A proline in a loop, flanked by a lysine and a leucine, is the landmark of this site on a response regulator receiver domain-containing protein from Sphingomonadaceae. Nearby lie a largely nonpolar helical surface and a cluster of acidic side chains.

The target sequence is: MNRTSPPYPCVAIVDDEECVRTALAGLLRSVDVHSDLFESGLRLLEHDLSHFTLVLSDIQMPGLSGIELLDRIHSIAPDLPVALMTAFPDAEWRQRALEKGAYRFLAKPLDADAVIAMIEGLLGGAGQA

The starting design, a 91-residue minibinder, is: SLAELEASMTREEKKEFIKELIEEAREEVEEFLDERGASEELREMMLEMFDEASEGYVNAGKRLTFVRGALRLNIAQVKREYEREVRRRRQ

Here is the predicted structure of the unmutated complex.
């Protein structure tokens, strides 16, 4: 516990599609993982990033793209993992994401097992009682 | 609750329940596609996508809450992919 109120792990979910955002939150909840939902990267950036263990963001979003969000997050909180999701997983997008330090590059449609395995791997390595 | 129900199930009862969850989720996708007037081609594509993402859960040994969450995600992604494909074809 964080002395008296531990920061239990929280995943920031950034996706401009409400139905996908809420479905991901439900999936995470099914394995007792807390999440906060953001319709855009700009909304996420209004918050204290120290609350999050992982950012899971779509790449193709109006306004601030997921690649731009990754850059912004790492300028503020360089150790915060950012996983990027895309329906367009070509080699160029993947290379750009990895060069900018993305934790994972996930092709849509997302595999629920892969998403949860990724998150549990982070929580198992970072979390402690 | 689903967790309480699962605790009272045999392994075979759980598999049958998961088959029912998949069927219900698939019906939701079918209803969505019917409501949208999907062509036979797009209907087949979307249902195949759903089936490929979902078929493995019958024997995967996952908790029922996880399977339900995974199926909800599969539904959402199929619906999004349908809308994207329709938009692309209009261009």
């Amino acid at each position: 516990m964080n002395r008296t109120s531990p920061p239990y792990p929280c995943v920031a979910i950034v996706d401009d599609e409400e139905c996908v955002r809420t479905a991901l939150a439900g999936l995470l909840r099914s394995v007792d993982v807390h999440s906060d939902l953001f319709e855009s990267g700009l909304r996420l950036l209004e918050h204290d990033l120290s609350h999050f263990t992982l950012v899971l963001s779509d790449i193709q979003m109006p306004g601030l793209s997921g690649i731009e969000l990754l850059d912004r997050i790492h300028s503020i909180a360089p150790d915060l993992p950012v996983a990027l999701m895309t329906a367009f997983p070509d080699a160029e997008w993947r290379q750009r994401a990895l060069e900018k330090g993305a934790y994972r590059f996930l092709a849509k449609p997302l595999d629920a097992d892969a998403v949860i395995a990724m998150i549990e791997g982070l929580l198992g390595g970072a979390g402690q009682a | 609750s689903l967790a309480e129900l699962e605790a009272s199930m045999t392994r075979e009862e759980k598999k049958e329940f998961i088959k029912e969850l998949i069927e219900e989720a698939r019906e939701e996708v079918e209803e969505f596609l019917d409501e949208r007037g999907a062509s036979e081609e797009l209907r087949e594509m979307m249902l195949e996508m759903f089936d490929e993402a979902s078929e493995g859960y019958v024997n995967a040994g996952k908790r029922l809450t996880f399977v339900r969450g995974a199926l909800r995600l599969n539904i959402a992604q199929v619906k999004r992919e349908y809308e994207r494909e329709v938009r692309r074809r209009r261009q």

All structures and binding changes here are computed predictions, and none is measured.

The binder meets the target mainly through its fourth helix. Binder F66 rests on target L27, A112, D113 and I116, and binder L73 on A23, L24 and A112. Binder Q77 lies against the landmark proline, P109, and its neighbor L110, hydrogen bonding to the L110 backbone. Binder R80 forms salt bridges with the acidic cluster of D15, D16 and D58. Elsewhere, the binder's Y57 and K62 engage target D113, and its T65 hydrogen bonds to the backbone of target S30.

Each candidate is compared with the parent sequence, the best design so far. Substitutions are always in the binder.

We begin with A to I at position 70 and A to K at position 76, which together yield a much looser predicted binder. Both alanines are on the fourth helix, with A70 grazing target L27 and A112, and A76 grazing C19, V20 and A23. The candidate has no reliable modelled pose. Crowding is plausible, but we cannot assign it to either substitution from this pair.

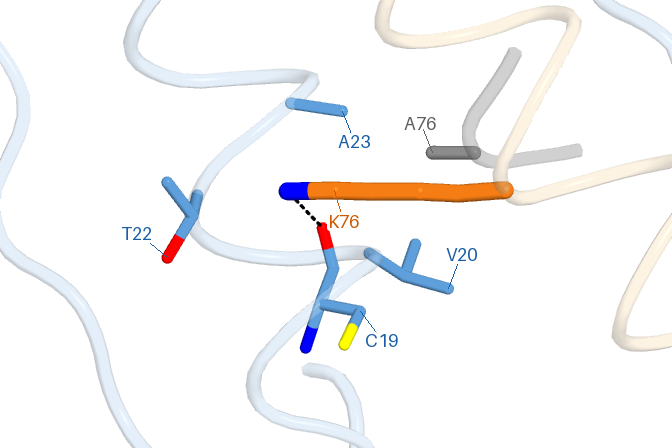
A to K at position 76 near target C19, V20, T22 and A23, with the old side chain gray, the new one orange and target residues blue. Here and below, any dashes link polar atoms that lie close in one sampled model; the description keeps to bonds found in a majority of the models.

With T to P at position 65 and Q to R at position 77, one would expect far weaker binding than with the parent. No dependable pose emerges. Both original side chains hydrogen bond to the target backbone, at S30 and L110 respectively. Proline cannot supply threonine's hydroxyl and tends to disturb helices, while arginine is longer than glutamine and charged. Either could be responsible.

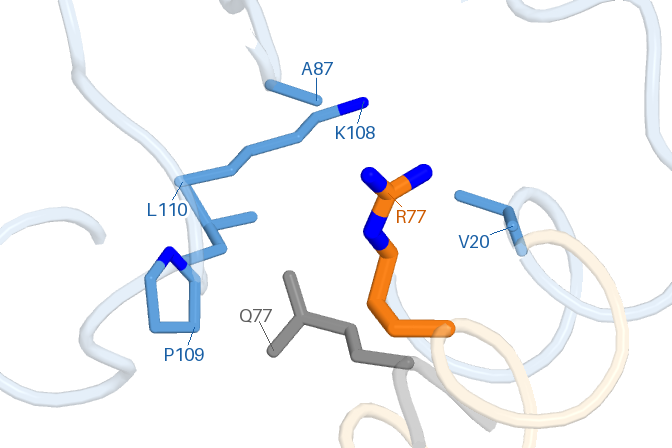
Q to R at position 77, with target V20, A87, K108, P109 and L110.

In the candidate with Q to T at position 77, predicted recognition of the target is much poorer. Threonine still touches target P109 but loses both the packing and the hydrogen bond at L110, presumably because it is too short. Binder Y57 also loses its bond to D113, and L73 its contact with A112, so the effect extends beyond the substituted residue.

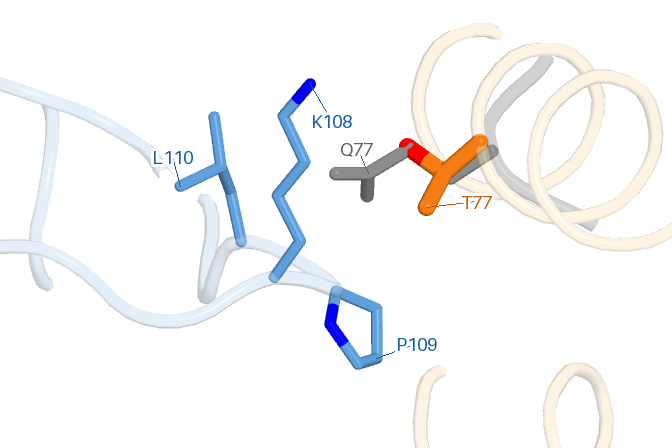
Q to T at position 77 beside target K108, P109 and L110.

A to Q at position 70 yields a far looser binder in the prediction. Where alanine just brushes target L27 and A112, glutamine leaves the complex without a credible pose. A likely reading is that this nonpolar gap has little room for a long polar side chain. Light contact does not necessarily mean spare space.

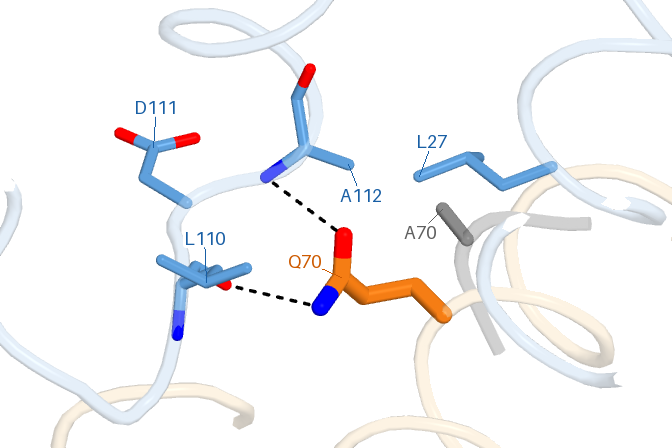
A to Q at position 70, with target L27, L110, D111 and A112.

Taking Q to R at position 77 by itself, we would expect much weaker binding. Again the pose is uncertain, so arginine suffices to do the damage without proline at 65. It can donate hydrogen bonds, but its length and charge may prevent it from sitting against target P109 and L110 as glutamine does.

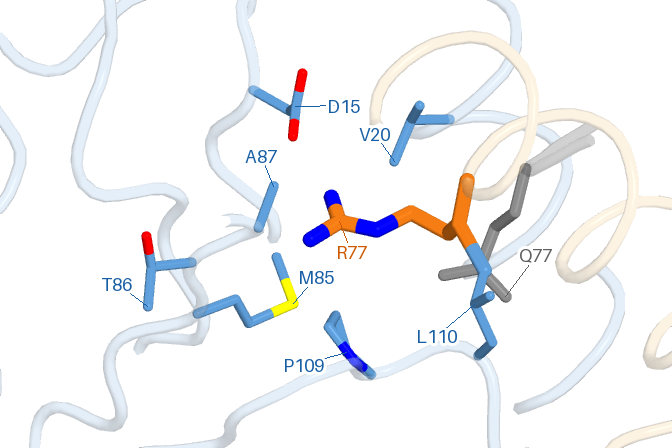
Q to R at position 77 among target D15, V20, M85, T86, A87, P109 and L110.

For A to R at position 76, computed recognition falls far below the parent's. The alanine lies close to target C19, V20 and A23, and its replacement gives no trustworthy pose. A large charged group probably fits poorly against this nonpolar patch, which would also be consistent with the earlier candidate carrying lysine here.

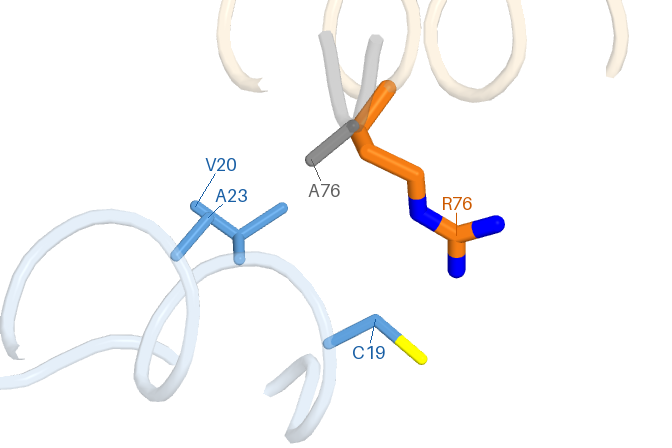
A to R at position 76 facing target C19, V20 and A23.

F to T at position 66, combined with R to W at position 80, yields a looser predicted binder. Threonine only skims target L27, S30, V31 and I116, giving up the broad packing of the phenyl ring. Tryptophan lies against target E17 and A87 but cannot form arginine's salt bridges, and binder Y57 loses its bond to D113. With both ends of the helix altered, the cost cannot be apportioned.

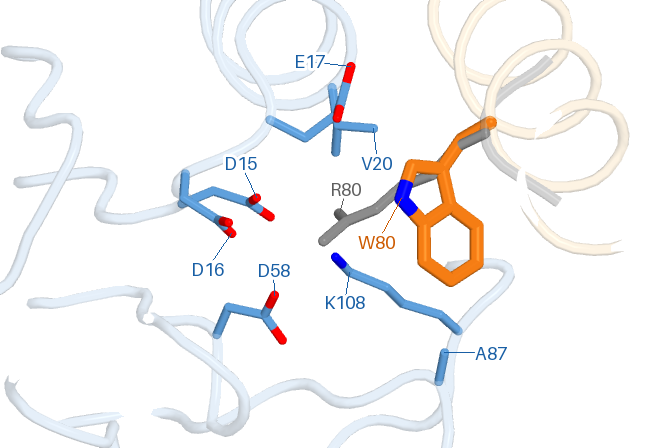
R to W at position 80, with target D15, D16, E17, V20, D58, A87 and K108.

Given R to G at position 80, one would expect binding about as tight as the parent's. Glycine abandons the salt bridges to target D15, D16 and D58 and the packing on E17 and V20. Meanwhile, binder T65 gains contact with S30, and R84 with A87. The bridges may be worth little overall because charged groups must shed water to form them, and because R80 sits near the target's positive K108.

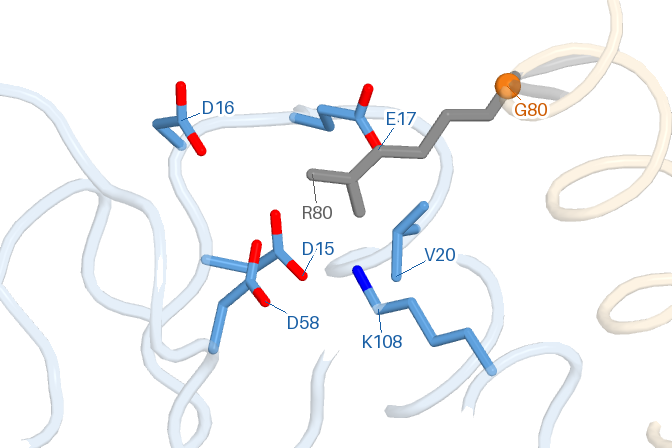
R to G at position 80, with target D15, D16, E17, V20, D58 and K108.

With A to Q at position 76, predicted recognition is poorer, although the drop is smaller than with arginine. Glutamine packs against target C19 and A23, which alanine hardly reaches. The added contact does not explain the decline, but every larger, polar residue tried here suggests a surface better suited to a small nonpolar one.

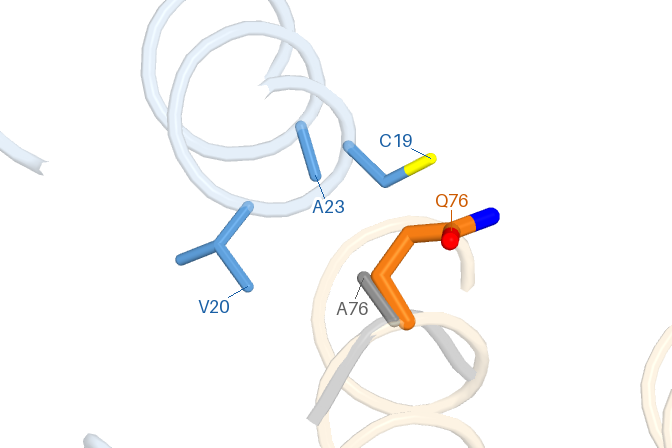
A to Q at position 76 against target C19, V20 and A23.

Q to E at position 77 yields a much looser modelled binder. Glutamate leaves target P109 and L110 for a salt bridge with K108. Binder M49 gains contact with P109 and R88 with F88, while Y57 loses D113 and L73 loses A112. Glutamate has nearly glutamine's shape but lacks its hydrogen bond donor, so the missing link to the L110 backbone is a likely cause.

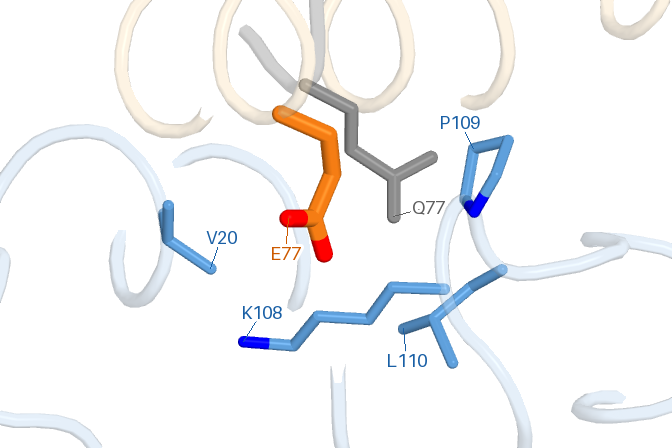
Q to E at position 77, with target V20, K108, P109 and L110.

Pairing Q to V at position 77 with R to Y at position 80, one would expect far weaker binding. No convincing pose is found. Valine's side chain cannot hydrogen bond to target L110, and tyrosine cannot form salt bridges with the acidic cluster. Earlier candidates cast suspicion on position 77, though a bulky ring at 80 could contribute.

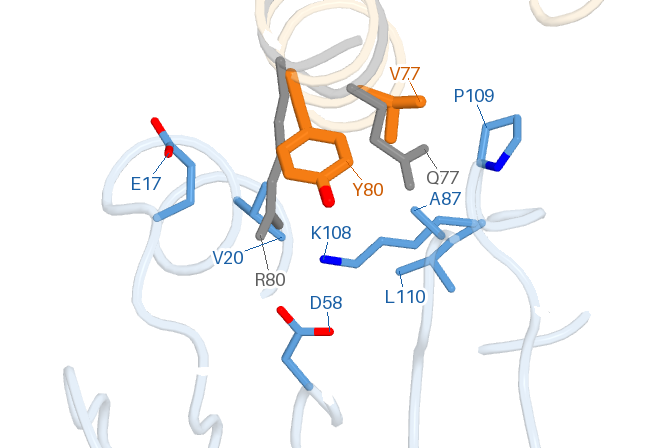
Q to V at position 77 and R to Y at position 80, with target E17, V20, D58, A87, K108, P109 and L110.

In the candidate with G to A at position 69, predicted recognition improves. Glycine, on the fourth helix, scarcely meets target L27, whereas alanine packs against it. The added methyl group appears to fill a small nonpolar gap, and alanine also favors helix formation more than glycine does. This candidate becomes the parent sequence.

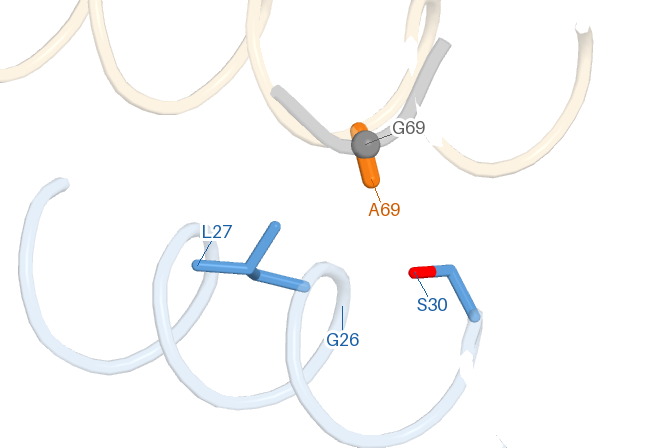
G to A at position 69 beside target G26, L27 and S30.

R to D at position 72 yields a binder predicted to be roughly equivalent to the new parent. Both residues make only glancing contact with target A23. Tolerance of a charge reversal suggests that this side chain faces mostly solvent. The parent keeps R72.

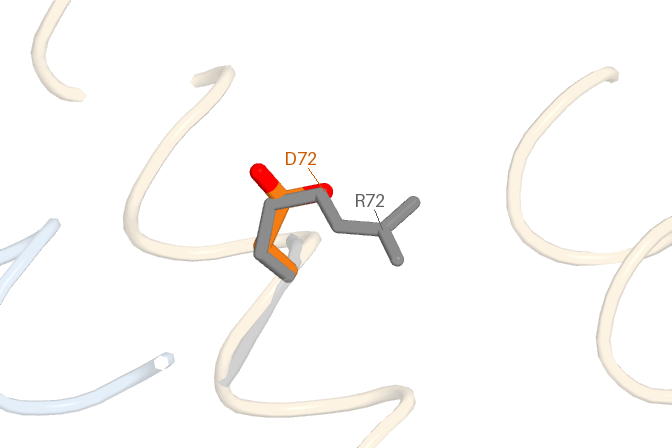
R to D at position 72, with no target residue near enough to be drawn.

After E to S at position 81, we would expect essentially unchanged binding. Glutamate brushes target A87, and serine makes no lasting contact, so there seems to be little to lose at this edge of the interface. The substitution is not carried forward.

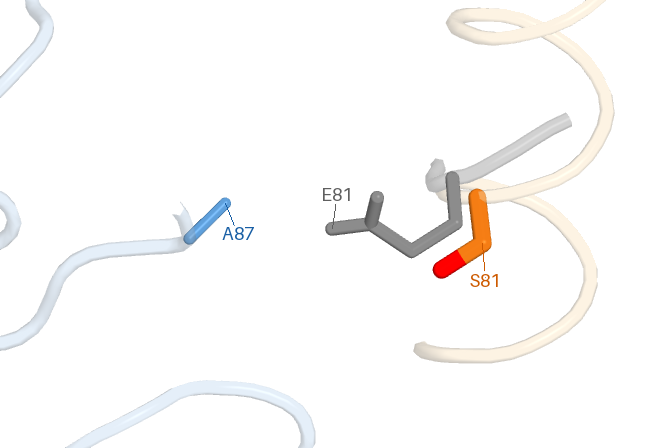
E to S at position 81 near target A87.

With A to L at position 53, computed recognition is better than the parent's. This position is on the binder's third helix, where alanine has no stable contact with the target. Leucine reaches target P109, whose ring offers a nonpolar surface, and probably extends the packing around Q77. The parent sequence now carries both L53 and A69.

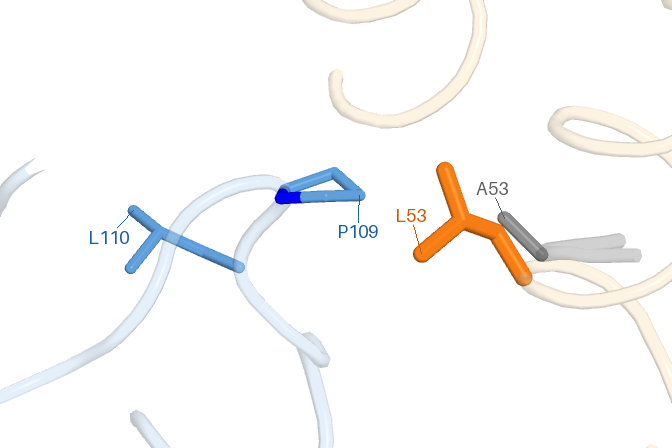
A to L at position 53, with target P109 and L110.

K to E at position 62 yields a far looser predicted binder. The lysine, in a binder loop, forms a salt bridge with target D113, which glutamate would repel. The pose shifts, placing E62 against target C19 and near the like charges of E17 and E18, with hydrogen bonds to the E18 and C19 backbone. Binder A76 and R80 lose contact with V20, and R80 loses its bridge to D16. The original charge pair apparently helps to position the binder.

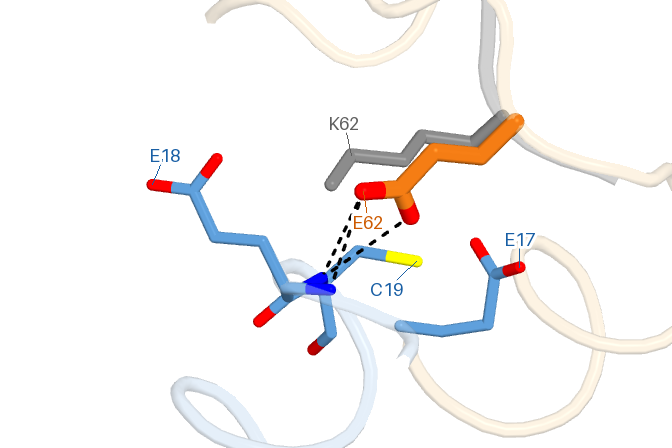
K to E at position 62, with the old binder laid onto the new pose and target E17, E18 and C19 drawn.

When Q to E at position 77 is made in the current parent, one would expect much weaker binding. This time glutamate touches target P109 and forms no bridge to K108, and binder R80 loses its bridge to D16. Both glutamate candidates lack the packing and hydrogen bond at L110, which supports that loss as the shared cause.

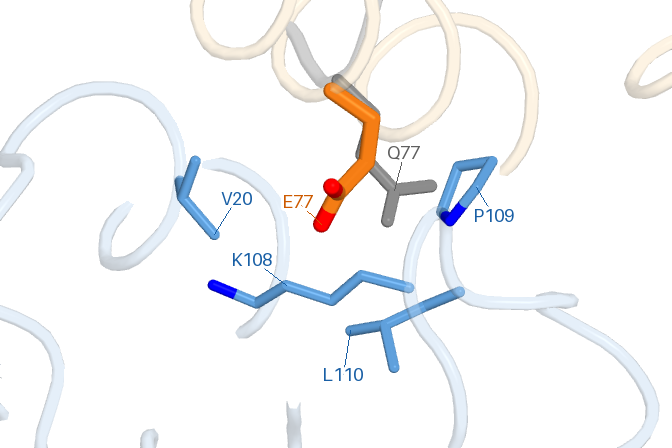
Q to E at position 77 in the parent carrying L53 and A69, with target V20, K108, P109 and L110.

For R to S at position 80 together with E to S at position 81, predicted recognition is improved. S80 exchanges arginine's salt bridges for a hydrogen bond to target E17 and removes a positive charge near K108. Position 81 has no steady contact before or after, while binder R84 gains packing on A87 and F88. Serine at 81 was neutral in an earlier parent, which hints at position 80, but S80 is never tested alone. Both substitutions enter the parent sequence.

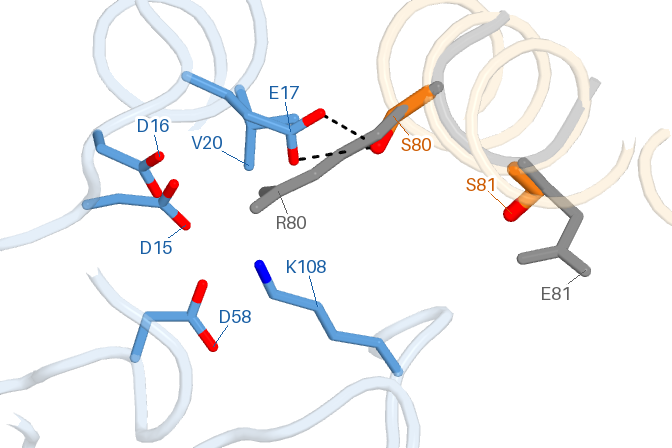
R to S at position 80 and E to S at position 81, with target D15, D16, E17, V20, D58 and K108.

A to M at position 70, together with Q to V at position 77, yields a much looser binder by prediction. Methionine packs against target A112, while valine retains P109 but loses L110. Binder F66 trades A112 and D113 for V31, and Y57 gains packing and a hydrogen bond at D113. Both positions have been sensitive to single substitutions, so neither takes the blame alone.

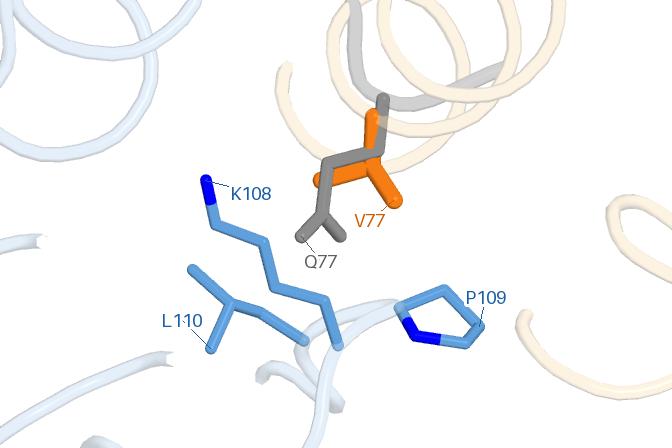
Q to V at position 77 beside target K108, P109 and L110.

The best design overall therefore carries L53, A69, S80 and S81. It has a confidently modelled interface and is predicted to bind far better than the starting design.

Its sequence is: SLAELEASMTREEKKEFIKELIEEAREEVEEFLDERGASEELREMMLEMFDELSEGYVNAGKRLTFVRAALRLNIAQVKSSYEREVRRRRQ

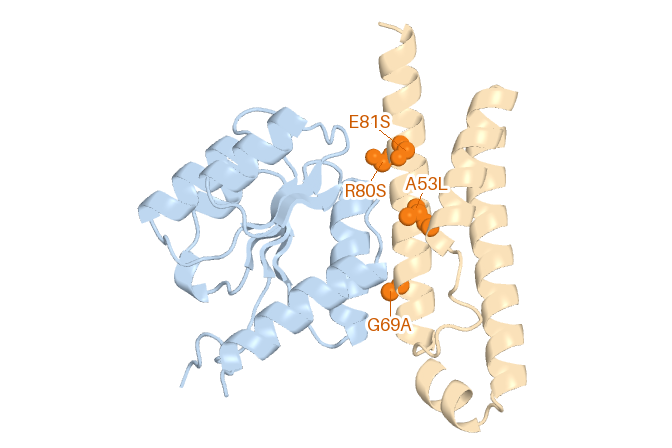
The final complex, with the target pale blue, the binder pale orange and the side chains that differ from the start as orange spheres.

For this target, the predictions favor glutamine at binder position 77, packed against P109 and hydrogen bonded to the L110 backbone, and a positive side chain at 62 to meet D113. Between them runs a nonpolar face, with F66 and L73 covering the target surface around L24, L27 and A112, although neither is tested alone. Alanine suits positions 69, 70 and 76, and leucine at 53 joins binder M49 against P109. Near the acidic cluster, the small polar pair S80 and S81 is favored, with binder R84 bridging to E17 and lying on A87 and F88. Position 72 tolerates either charge.

The changes to avoid, on these predictions, are replacing Q77, putting an acid at 62, and introducing long polar or charged side chains at 70 or 76.